# Side-chain changes in a minibinder against a pentatricopeptide repeat protein

The site on this pentatricopeptide repeat-containing protein from Adineta ricciae poses a problem of mixed chemistry. Its largely helical surface interleaves aliphatic and aromatic side chains with polar ones, so a binder must cover nonpolar patches without stranding hydrogen-bonding groups. All structures and outcomes here come from computation, not from experiment.

Target sequence: MAVSFVVPFRLVKSHYYTIMRTIVSSPQLNIELEMRRLNQKKQFTKTLDLFDKHQNHGTLTDRIIVQALKACTQLGSLERGQNIHKKLSSQLKNDIYVQTSLIHFYSKFALFV

Starting binder, 92 residues: MLVEFALALAEQGVENAKNIPNEEERAFLFYPILKDVIRLAEALEDDDDDPLRKQLRKPFEDVAEEIYEEIEDYIEDNDIDFEEFEERAEDF

The two are predicted to dock like this:
């Protein structure tokens, strides 16, 4: 399967329309799209560099955290992913998409450390 | 241990996913968790020298079984088979 987070057609039309309007009006969503693009090109270090710059100056959303954790998983960076997990707000810790990403992240390291 | 942490997160994720009212979204969110939990349960079976790992296999199997029951409900309600479910879930 090529890319699980590229969503050209899988969304219901009204949901897709809402997402597109949000993209135009939100700088945090623009950062998420760039992180997704970098991850799709397997430029995971650049994804985390962008994340580091954003977290100093912007709001962290579940979509941004998901992309950062994907990069940590692919890079094998246990320390970076644990640091992200530790700093999550309680709302983000209970977000199901963040939780799914965390489960996958830790499952990659669970038996090797 | 990281494996105990992974188990706790999987258990929490399953409980949180149950609160999602949309059956399809719930089933599709369960699927990646199921794959990771099965992989860990199978890997724990291969380590016969660590009694803690042997003790942890059963809880992962229990989580996998719970998740599978939720996915099976979706499959039955939609009159599909598991292969079609996997295709839909991979596209999610």
């Amino acid at each position: 399967m090529a890319v699980s987070f590229v969503v050209p057609f899988r969304l219901v039309k009204s949901h897709y329309y809402t997402i597109m309007r949000t993209i135009v009006s939100s700088p945090q969503l623009n950062i998420e799209l760039e992180m997704r693009r970098l991850n799709q090109k397997k430029q995971f270090t650049k994804t985390l560099d962008l994340f580091d710059k954003h977290q100093n100056h912007g709001t962290l959303t579940d979509r941004i955290i998901v992309q950062a954790l994907k990069a940590c998983t692919q890079l094998g960076s246990l320390e970076r992913g644990q640091n992200i997990h530790k700093k999550l707000s309680s709302q983000l810790k209970n977000d199901i998409y963040v939780q799914t990403s965390l489960i996958h992240f830790y499952s990659k390291f669970a038996l090797f450390v | 241990m990281l494996v105990e942490f992974a188990l706790a997160l999987a258990e929490q994720g399953v409980e949180n996913a149950k609160n999602i009212p949309n059956e399809e979204e719930r089933a599709f969110l369960f699927y990646p968790i199921l794959k990771d939990v099965i992989r860990l349960a199978e890997a724990l079976e291969d380590d016969d020298d660590d009694p803690l790992r042997k003790q942890l296999r059963k809880p992962f199997e229990d989580v996998a079984e719970e998740i599978y029951e939720e996915i099976e409900d979706y499959i039955e309600d939609n009159d599909i088979d598991f292969e079609e479910f996997e295709e839909r879930a991979e596209d999610f």

The starting binder engages mainly through two helices. On helix 1, L2, V3, F5 and L9 cover a patch around target Y106 and A110, and N16 hydrogen-bonds to target Q99. On helix 2, E25 hydrogen-bonds to target Y97, while L29, P32 and I33 lie along target I96, Y97, T100 and I103. Further along, binder D36 and R39 make polar contacts around target H104 and S107, and binder L40, A43 and L44 gather at target L111. Below, residues belong to the binder unless marked as the target's.

Trial 1. With E25→D + L29→Q + D36→N, all on helix 2, predicted affinity falls sharply, and no reliable complex emerges. The changes shorten the partner of target Y97, put a polar amide where leucine covers target I96, and neutralize the partner of target H104 and S107. Any of these could be responsible.

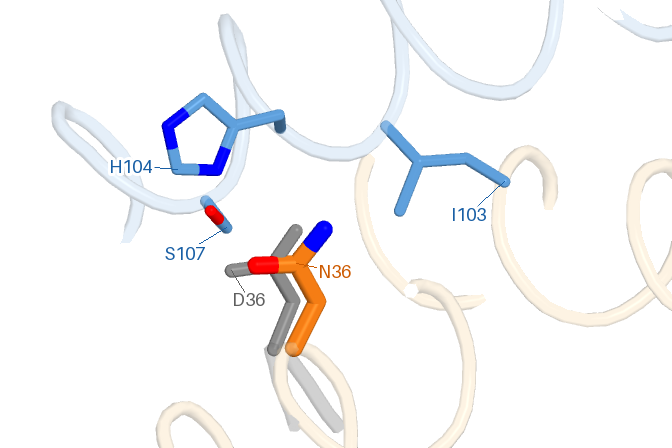
D36→N overlaid on the earlier pose near target I103, H104 and S107, with the old side chain gray, the new one orange and target residues blue. Each close-up shows one of several predicted models, with close polar atoms joined by dashes; some don't hold up in repeat predictions, and the text doesn't count them.

Trial 2. The calculation strongly disfavors F5→Q + A10→E + L44→F and cannot place the variant with confidence. In the starting design, F5 rests on target H85 and Y106, A10 grazes target I103, and L44 meets target L111. Added polarity on helix 1 may suit that surface poorly, though the extra bulk at 44 could also matter.

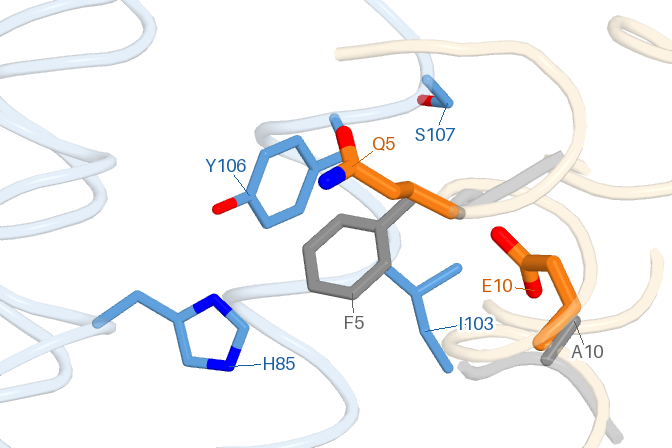
F5→Q + A10→E overlaid on the earlier pose, with target H85, I103, Y106 and S107.

Trial 3. I20→V + L34→R + E72→L is predicted to stabilize the complex and becomes the running best. The shorter loop residue at 20 gives up contact with target I96, while positions 34 (helix 2) and 72 (helix 3) have no lasting target contact before or after. Elsewhere, V3 gains packing against target L111 and E25 against target Y97, but L2 leaves target L78 and A43 leaves target L111. These exchanges do not clearly explain the gain.

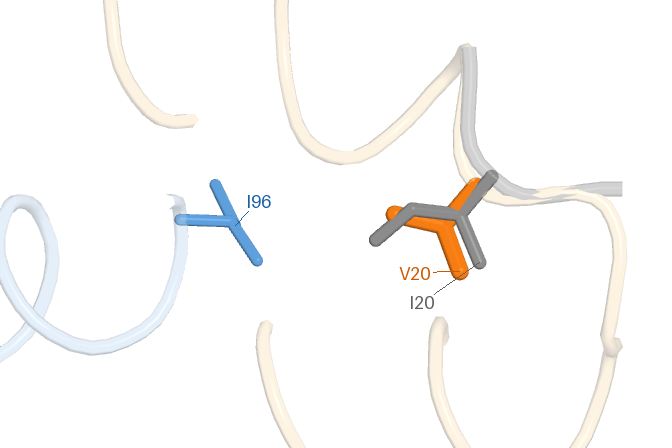
I20→V beside target I96.

Trial 4. D36→S alone makes predicted affinity fall steeply, leaving no dependable binding geometry. In the running best, this helix 2 aspartate hydrogen-bonds to target H104 and lies against target S107. Serine is shorter and uncharged, so it probably cannot maintain the link to the histidine.

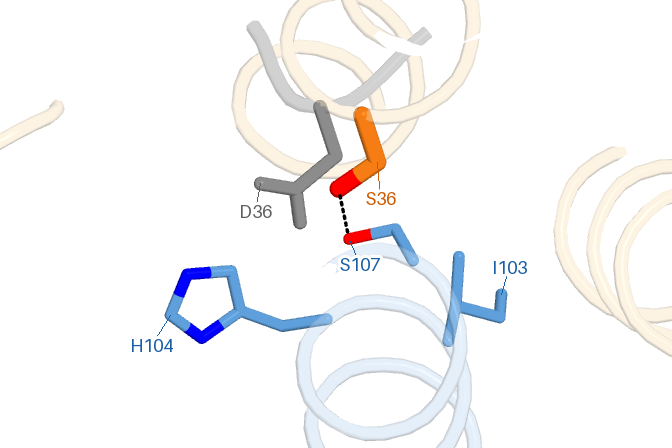
D36→S with target I103, H104 and S107.

Trial 5. V3→R + A10→P + E25→I is predicted to destabilize the complex severely, and its placement is uncertain. Arginine brings charge where valine touches target A110 and L111, proline may distort helix 1 near target I103, and isoleucine cannot hydrogen-bond to target Y97. Their separate costs are unresolved.

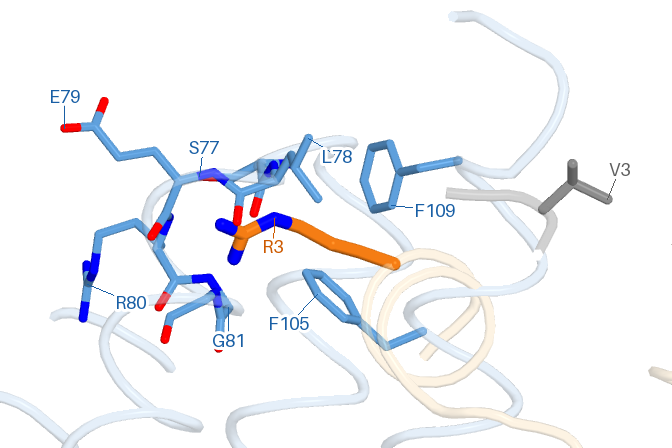
V3→R overlaid on the earlier pose, with target residues including L78, E79, Q82 and F109.

Trial 6. L9→M + L29→Y + L40→I is heavily disfavored by the calculation, which finds no convincing pose. The original leucines cover target Y106, target I96 and Y97, and target S107 and L111, respectively. All three replacements retain much nonpolar surface, suggesting that shape matters at one or more of these positions.

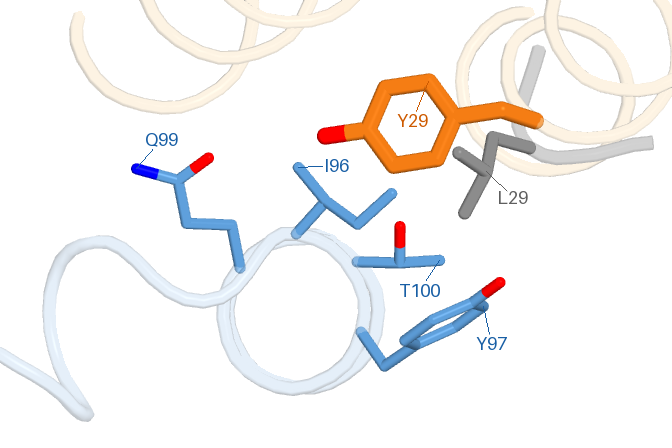
L29→Y with target I96, Y97, Q99 and T100.

Trial 7. For E25→D + A43→W + R53→M, predicted affinity falls far below the running best, with no settled arrangement of the chains. A43 and the helix 3 residue R53 only brush target L111 beforehand. Tryptophan may crowd that end of the site, while aspartate may fall short of target Y97 at the other.

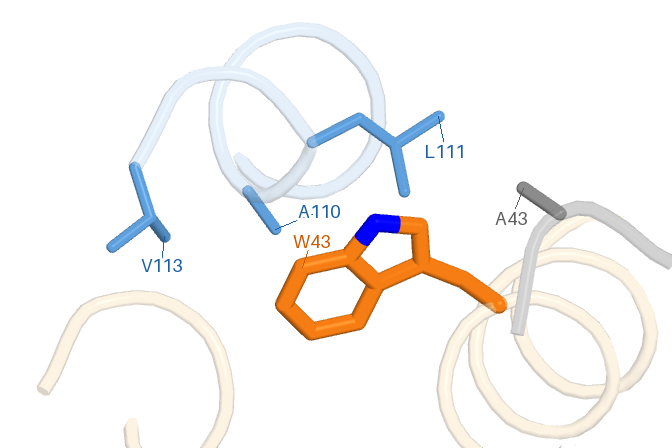
A43→W near target A110, L111 and V113.

Trial 8. L2→Q + F5→L + D36→E is predicted to destabilize the complex greatly, and the new contacts cannot be assigned. Glutamine replaces a nonpolar partner of target F109, A110 and V113, and leucine replaces the ring on target Y106. Glutamate preserves the charge facing target H104, but its extra length may misplace the carboxylate.

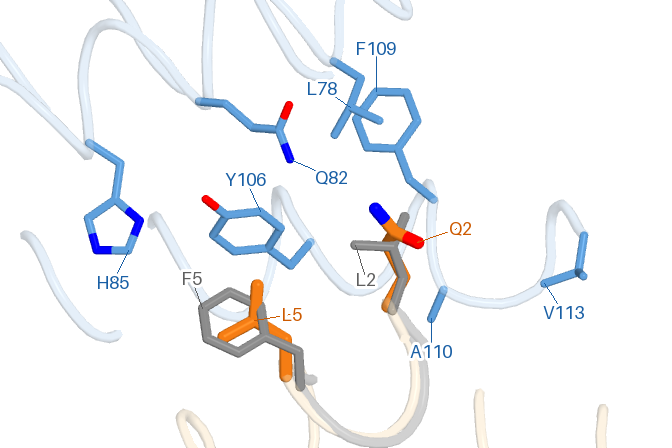
L2→Q + F5→L with target residues including L78, H85, Y106 and F109.

Trial 9. The calculation disfavors V3→F + E25→F + R53→Y. F3 keeps contact with target A110 but not L111, F25 trades the hydrogen bond for packing on target I96 and Y97, and Y53 has no lasting partner. R39 also loses its hydrogen bonds to target S107. New packing by L2, L9 and L29 apparently fails to offset these losses.

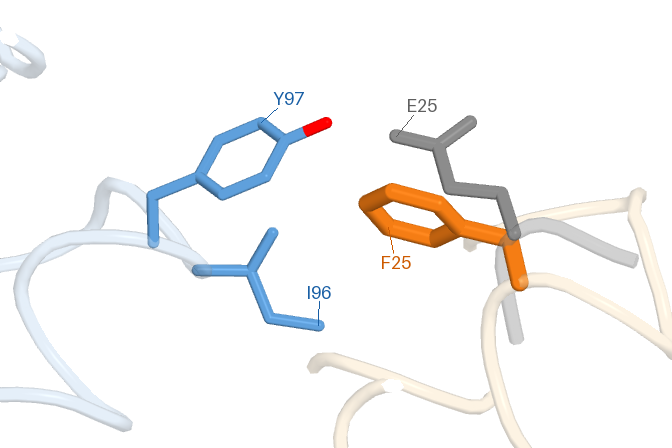
E25→F beside target I96 and Y97.

Trial 10. N16→Y + E25→Y + R53→W brings a large fall in predicted affinity and no trustworthy model of the complex. Bulky rings replace the hydrogen-bonding partners of target Q99 and Y97, along with a peripheral arginine. Tyrosine can also hydrogen-bond, but its hydroxyl probably sits too far out to reproduce the original geometry.

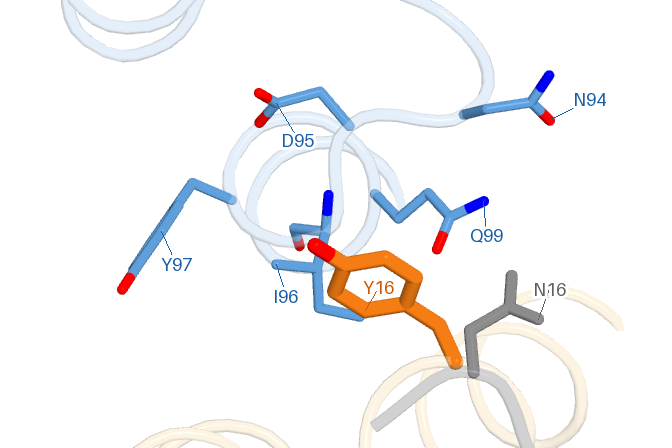
N16→Y overlaid on the earlier pose, with target N94, D95, I96, Y97 and Q99.

Trial 11. On its own, E25→A is strongly disfavored by the calculation. Alanine loses both the hydrogen bond and the packing with target Y97, and new contacts from M1 to target V113 and R39 to target S107 do not compensate. In this background, the glutamate appears to secure the start of helix 2.

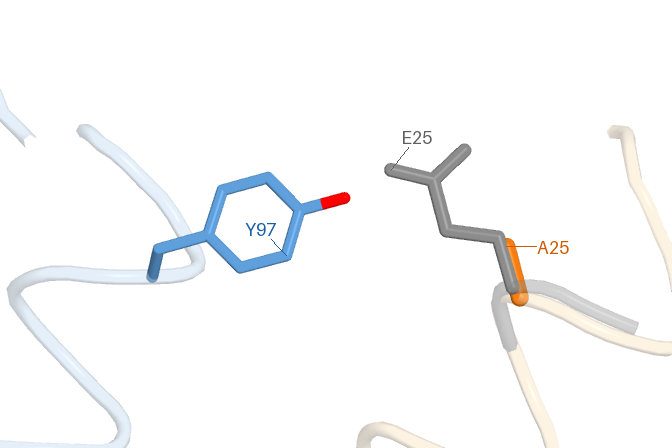
E25→A beside target Y97.

Trial 12. Predicted affinity falls sharply with G13→E, and the binder has no well-defined position. This helix 1 glycine lies just within reach of target I96, Q99 and I103. Glutamate probably forces both bulk and charge into a narrow, partly nonpolar space.

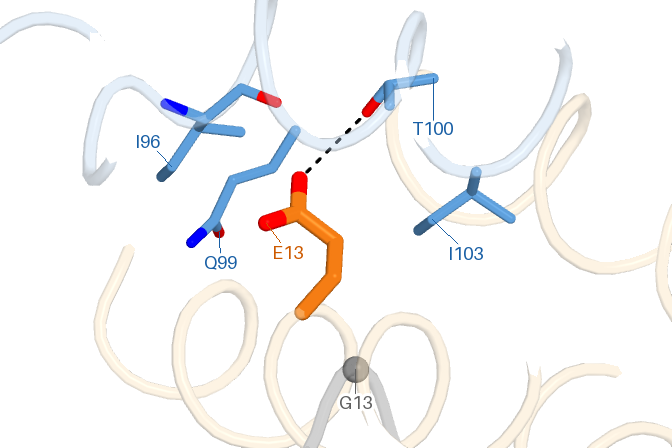
G13→E with target I96, Q99, T100 and I103.

Trial 13. With F5→M, predicted affinity rises, and the change is carried forward. Where phenylalanine in the running best contacts only target Y106, methionine also reaches target H85. Neighboring L2, A6 and L9 gain packing on target L78, Y106 and L102, respectively, although V3 loses its packing on target L111 and E25 on target Y97. The flexible side chain may let helix 1 settle more closely.

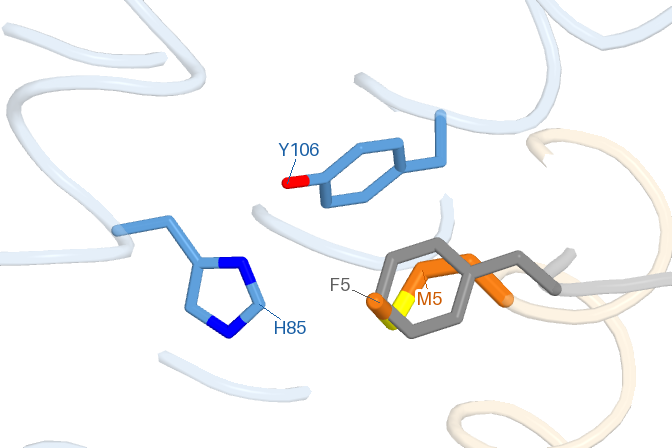
F5→M with target H85 and Y106.

Trial 14. G13→F + I33→F + R39→M is predicted to destabilize the complex. F13 presses against target I96 and Q99, and F33 reaches target T100 as well as I103. M39 still touches target S107 and removes a like charge near target K108, but forfeits arginine's hydrogen bonds. L2, P32 and L40 lose contacts while L9 and N16 gain some, suggesting that the rings shift the fit.

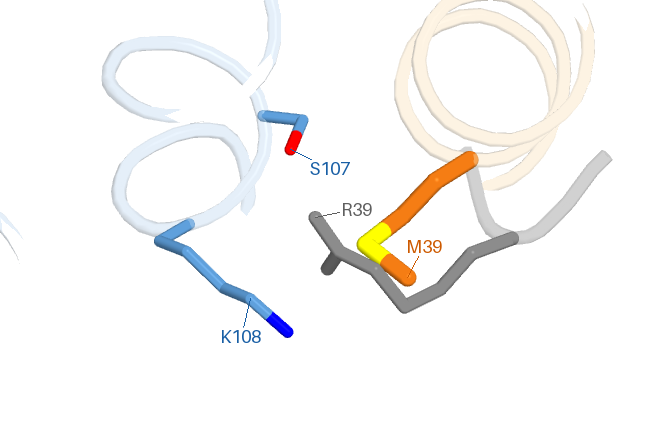
R39→M with target S107 and K108.

Trial 15. A8→D + N16→T + L29→H is favored by the calculation and becomes the running best. T16 keeps the hydrogen bond to target Q99 and adds packing on target I96, plausibly because threonine offers both a hydroxyl and a methyl group. H29 covers target I96 and Y97 as leucine does, and position 8 on helix 1 stays clear of the target. The gain comes despite loss of the hydrogen bond from E25 to target Y97, and cannot be assigned to one change.

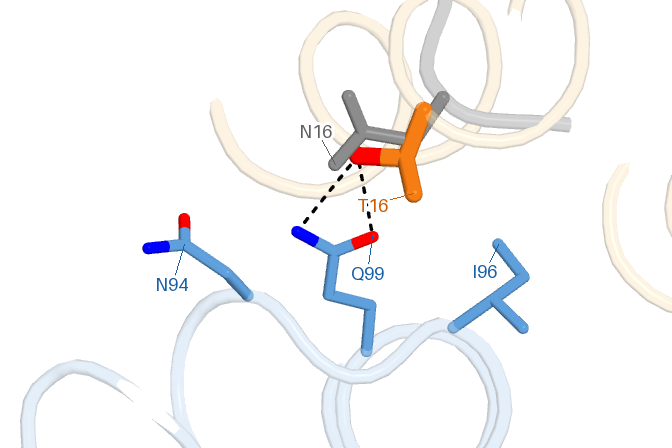
N16→T with target N94, I96 and Q99.

Trial 16. Predicted affinity falls with D36→S + E42→K + D91→A. S36 touches target I103 instead of H104 and S107, and R39 loses its hydrogen bond to the backbone of target S107. Positions 42 (helix 2) and 91 (helix 4) have no steady partner on the target in either design. Given trial 4, serine is the likeliest cause, though the penalty here is smaller.

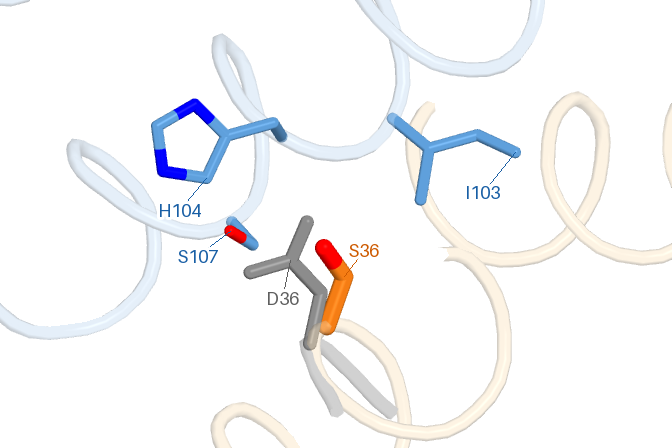
D36→S near target I103, H104 and S107.

Trial 17. H29→G + D36→L + L40→I is predicted to destabilize the complex severely, and no credible pose remains. Glycine removes the side chain covering target I96 and Y97 and may loosen helix 2. Leucine cannot hydrogen-bond to target H104, and isoleucine alters the shape presented to target S107 and L111.

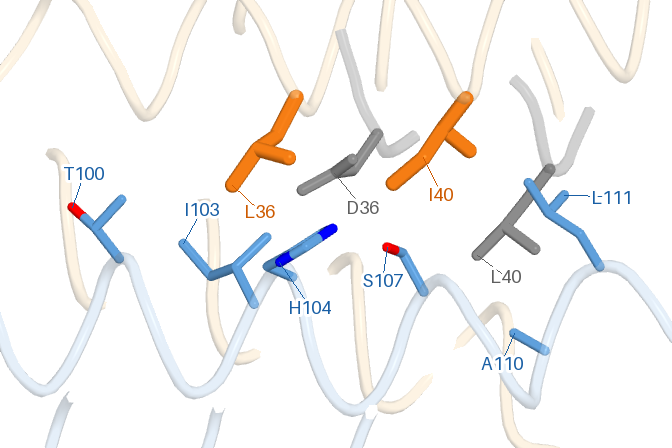
D36→L + L40→I with target residues including I103, H104, S107 and L111.

Trial 18. The calculation strongly disfavors G13→Y. Tyrosine turns glycine's glancing approach to target I96 and I103 into direct packing, but T16 and H29 both lose target I96, and P32 loses target T100. The ring seems to displace its neighbors, consistent with the shortage of room inferred in trial 12.

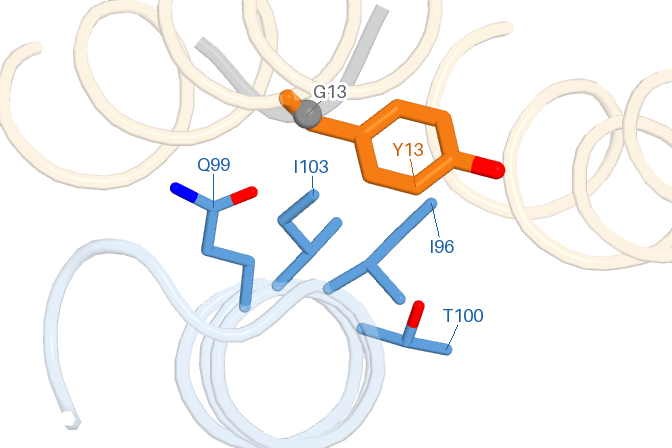
G13→Y with target I96, Q99, T100 and I103.

Trial 19. V3→F leaves predicted affinity essentially unchanged and is not carried forward. Either side chain rests on target A110 from the start of helix 1, so the ring finds no additional partner. Elsewhere, D36 gains a hydrogen bond to target S107 and L9 reaches target H85, while R39 loses its hold on target S107. These shifts may roughly cancel.

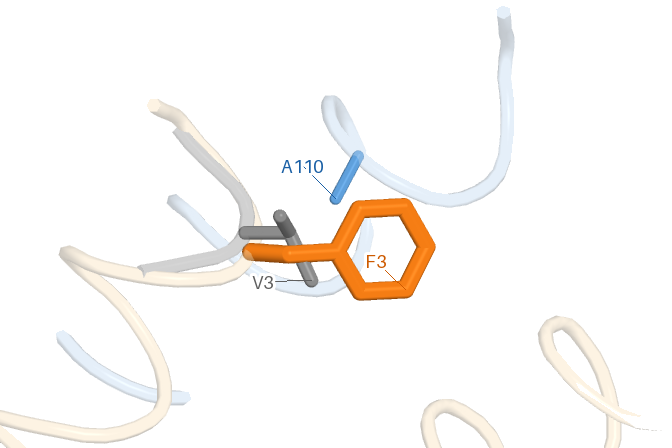
V3→F beside target A110.

The best design overall comes from trial 15 and carries F5→M + A8→D + N16→T + I20→V + L29→H + L34→R + E72→L. Its predicted affinity is far above that of the starting binder. The interface is modelled with confidence and also includes the terminal F92 against target Y97.

Final sequence: MLVEMALDLAEQGVETAKNVPNEEERAFHFYPIRKDVIRLAEALEDDDDDPLRKQLRKPFEDVAEEIYEEILDYIEDNDIDFEEFEERAEDF

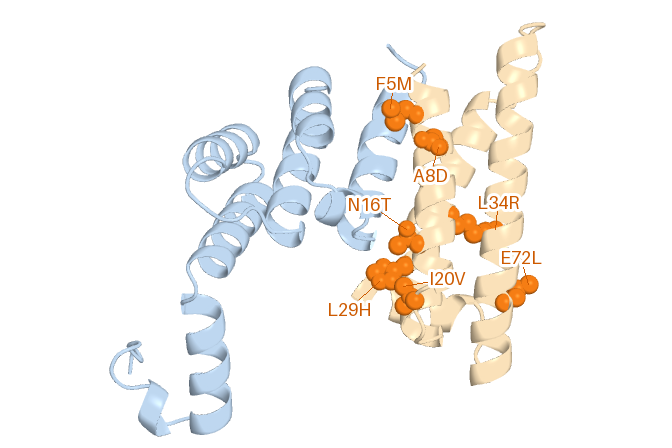
The whole final complex, with the target pale blue, the binder pale orange and side chains that differ from the start as orange spheres.

The predictions favor two binder helices with closely fitted nonpolar side chains and a few well-placed polar groups. On helix 1, L2, V3, M5, A6 and L9 cover the patch around target Y106 and A110, with methionine preferred to phenylalanine at 5 and no benefit from a ring at 3. Glycine is favored at 13 over every larger residue tried. Threonine at 16 and histidine at 29 suit the region around target I96, Y97 and Q99, although their support comes from a combined change.

On helix 2, the predictions favor aspartate at 36 for target H104, and the favored designs retain arginine at 39 for target S107. P32 and I33 supply nonpolar cover for target T100 and I103, as L40, A43 and L44 do for target L111. Glutamate at 25 is worth keeping, even though its hydrogen bond is absent from the final model. The clearest things to avoid are bulk at 13, alanine at 25 and serine at 36. Combinations that trade hydrogen-bonding side chains for extra nonpolar surface are also disfavored, even when they create new contacts.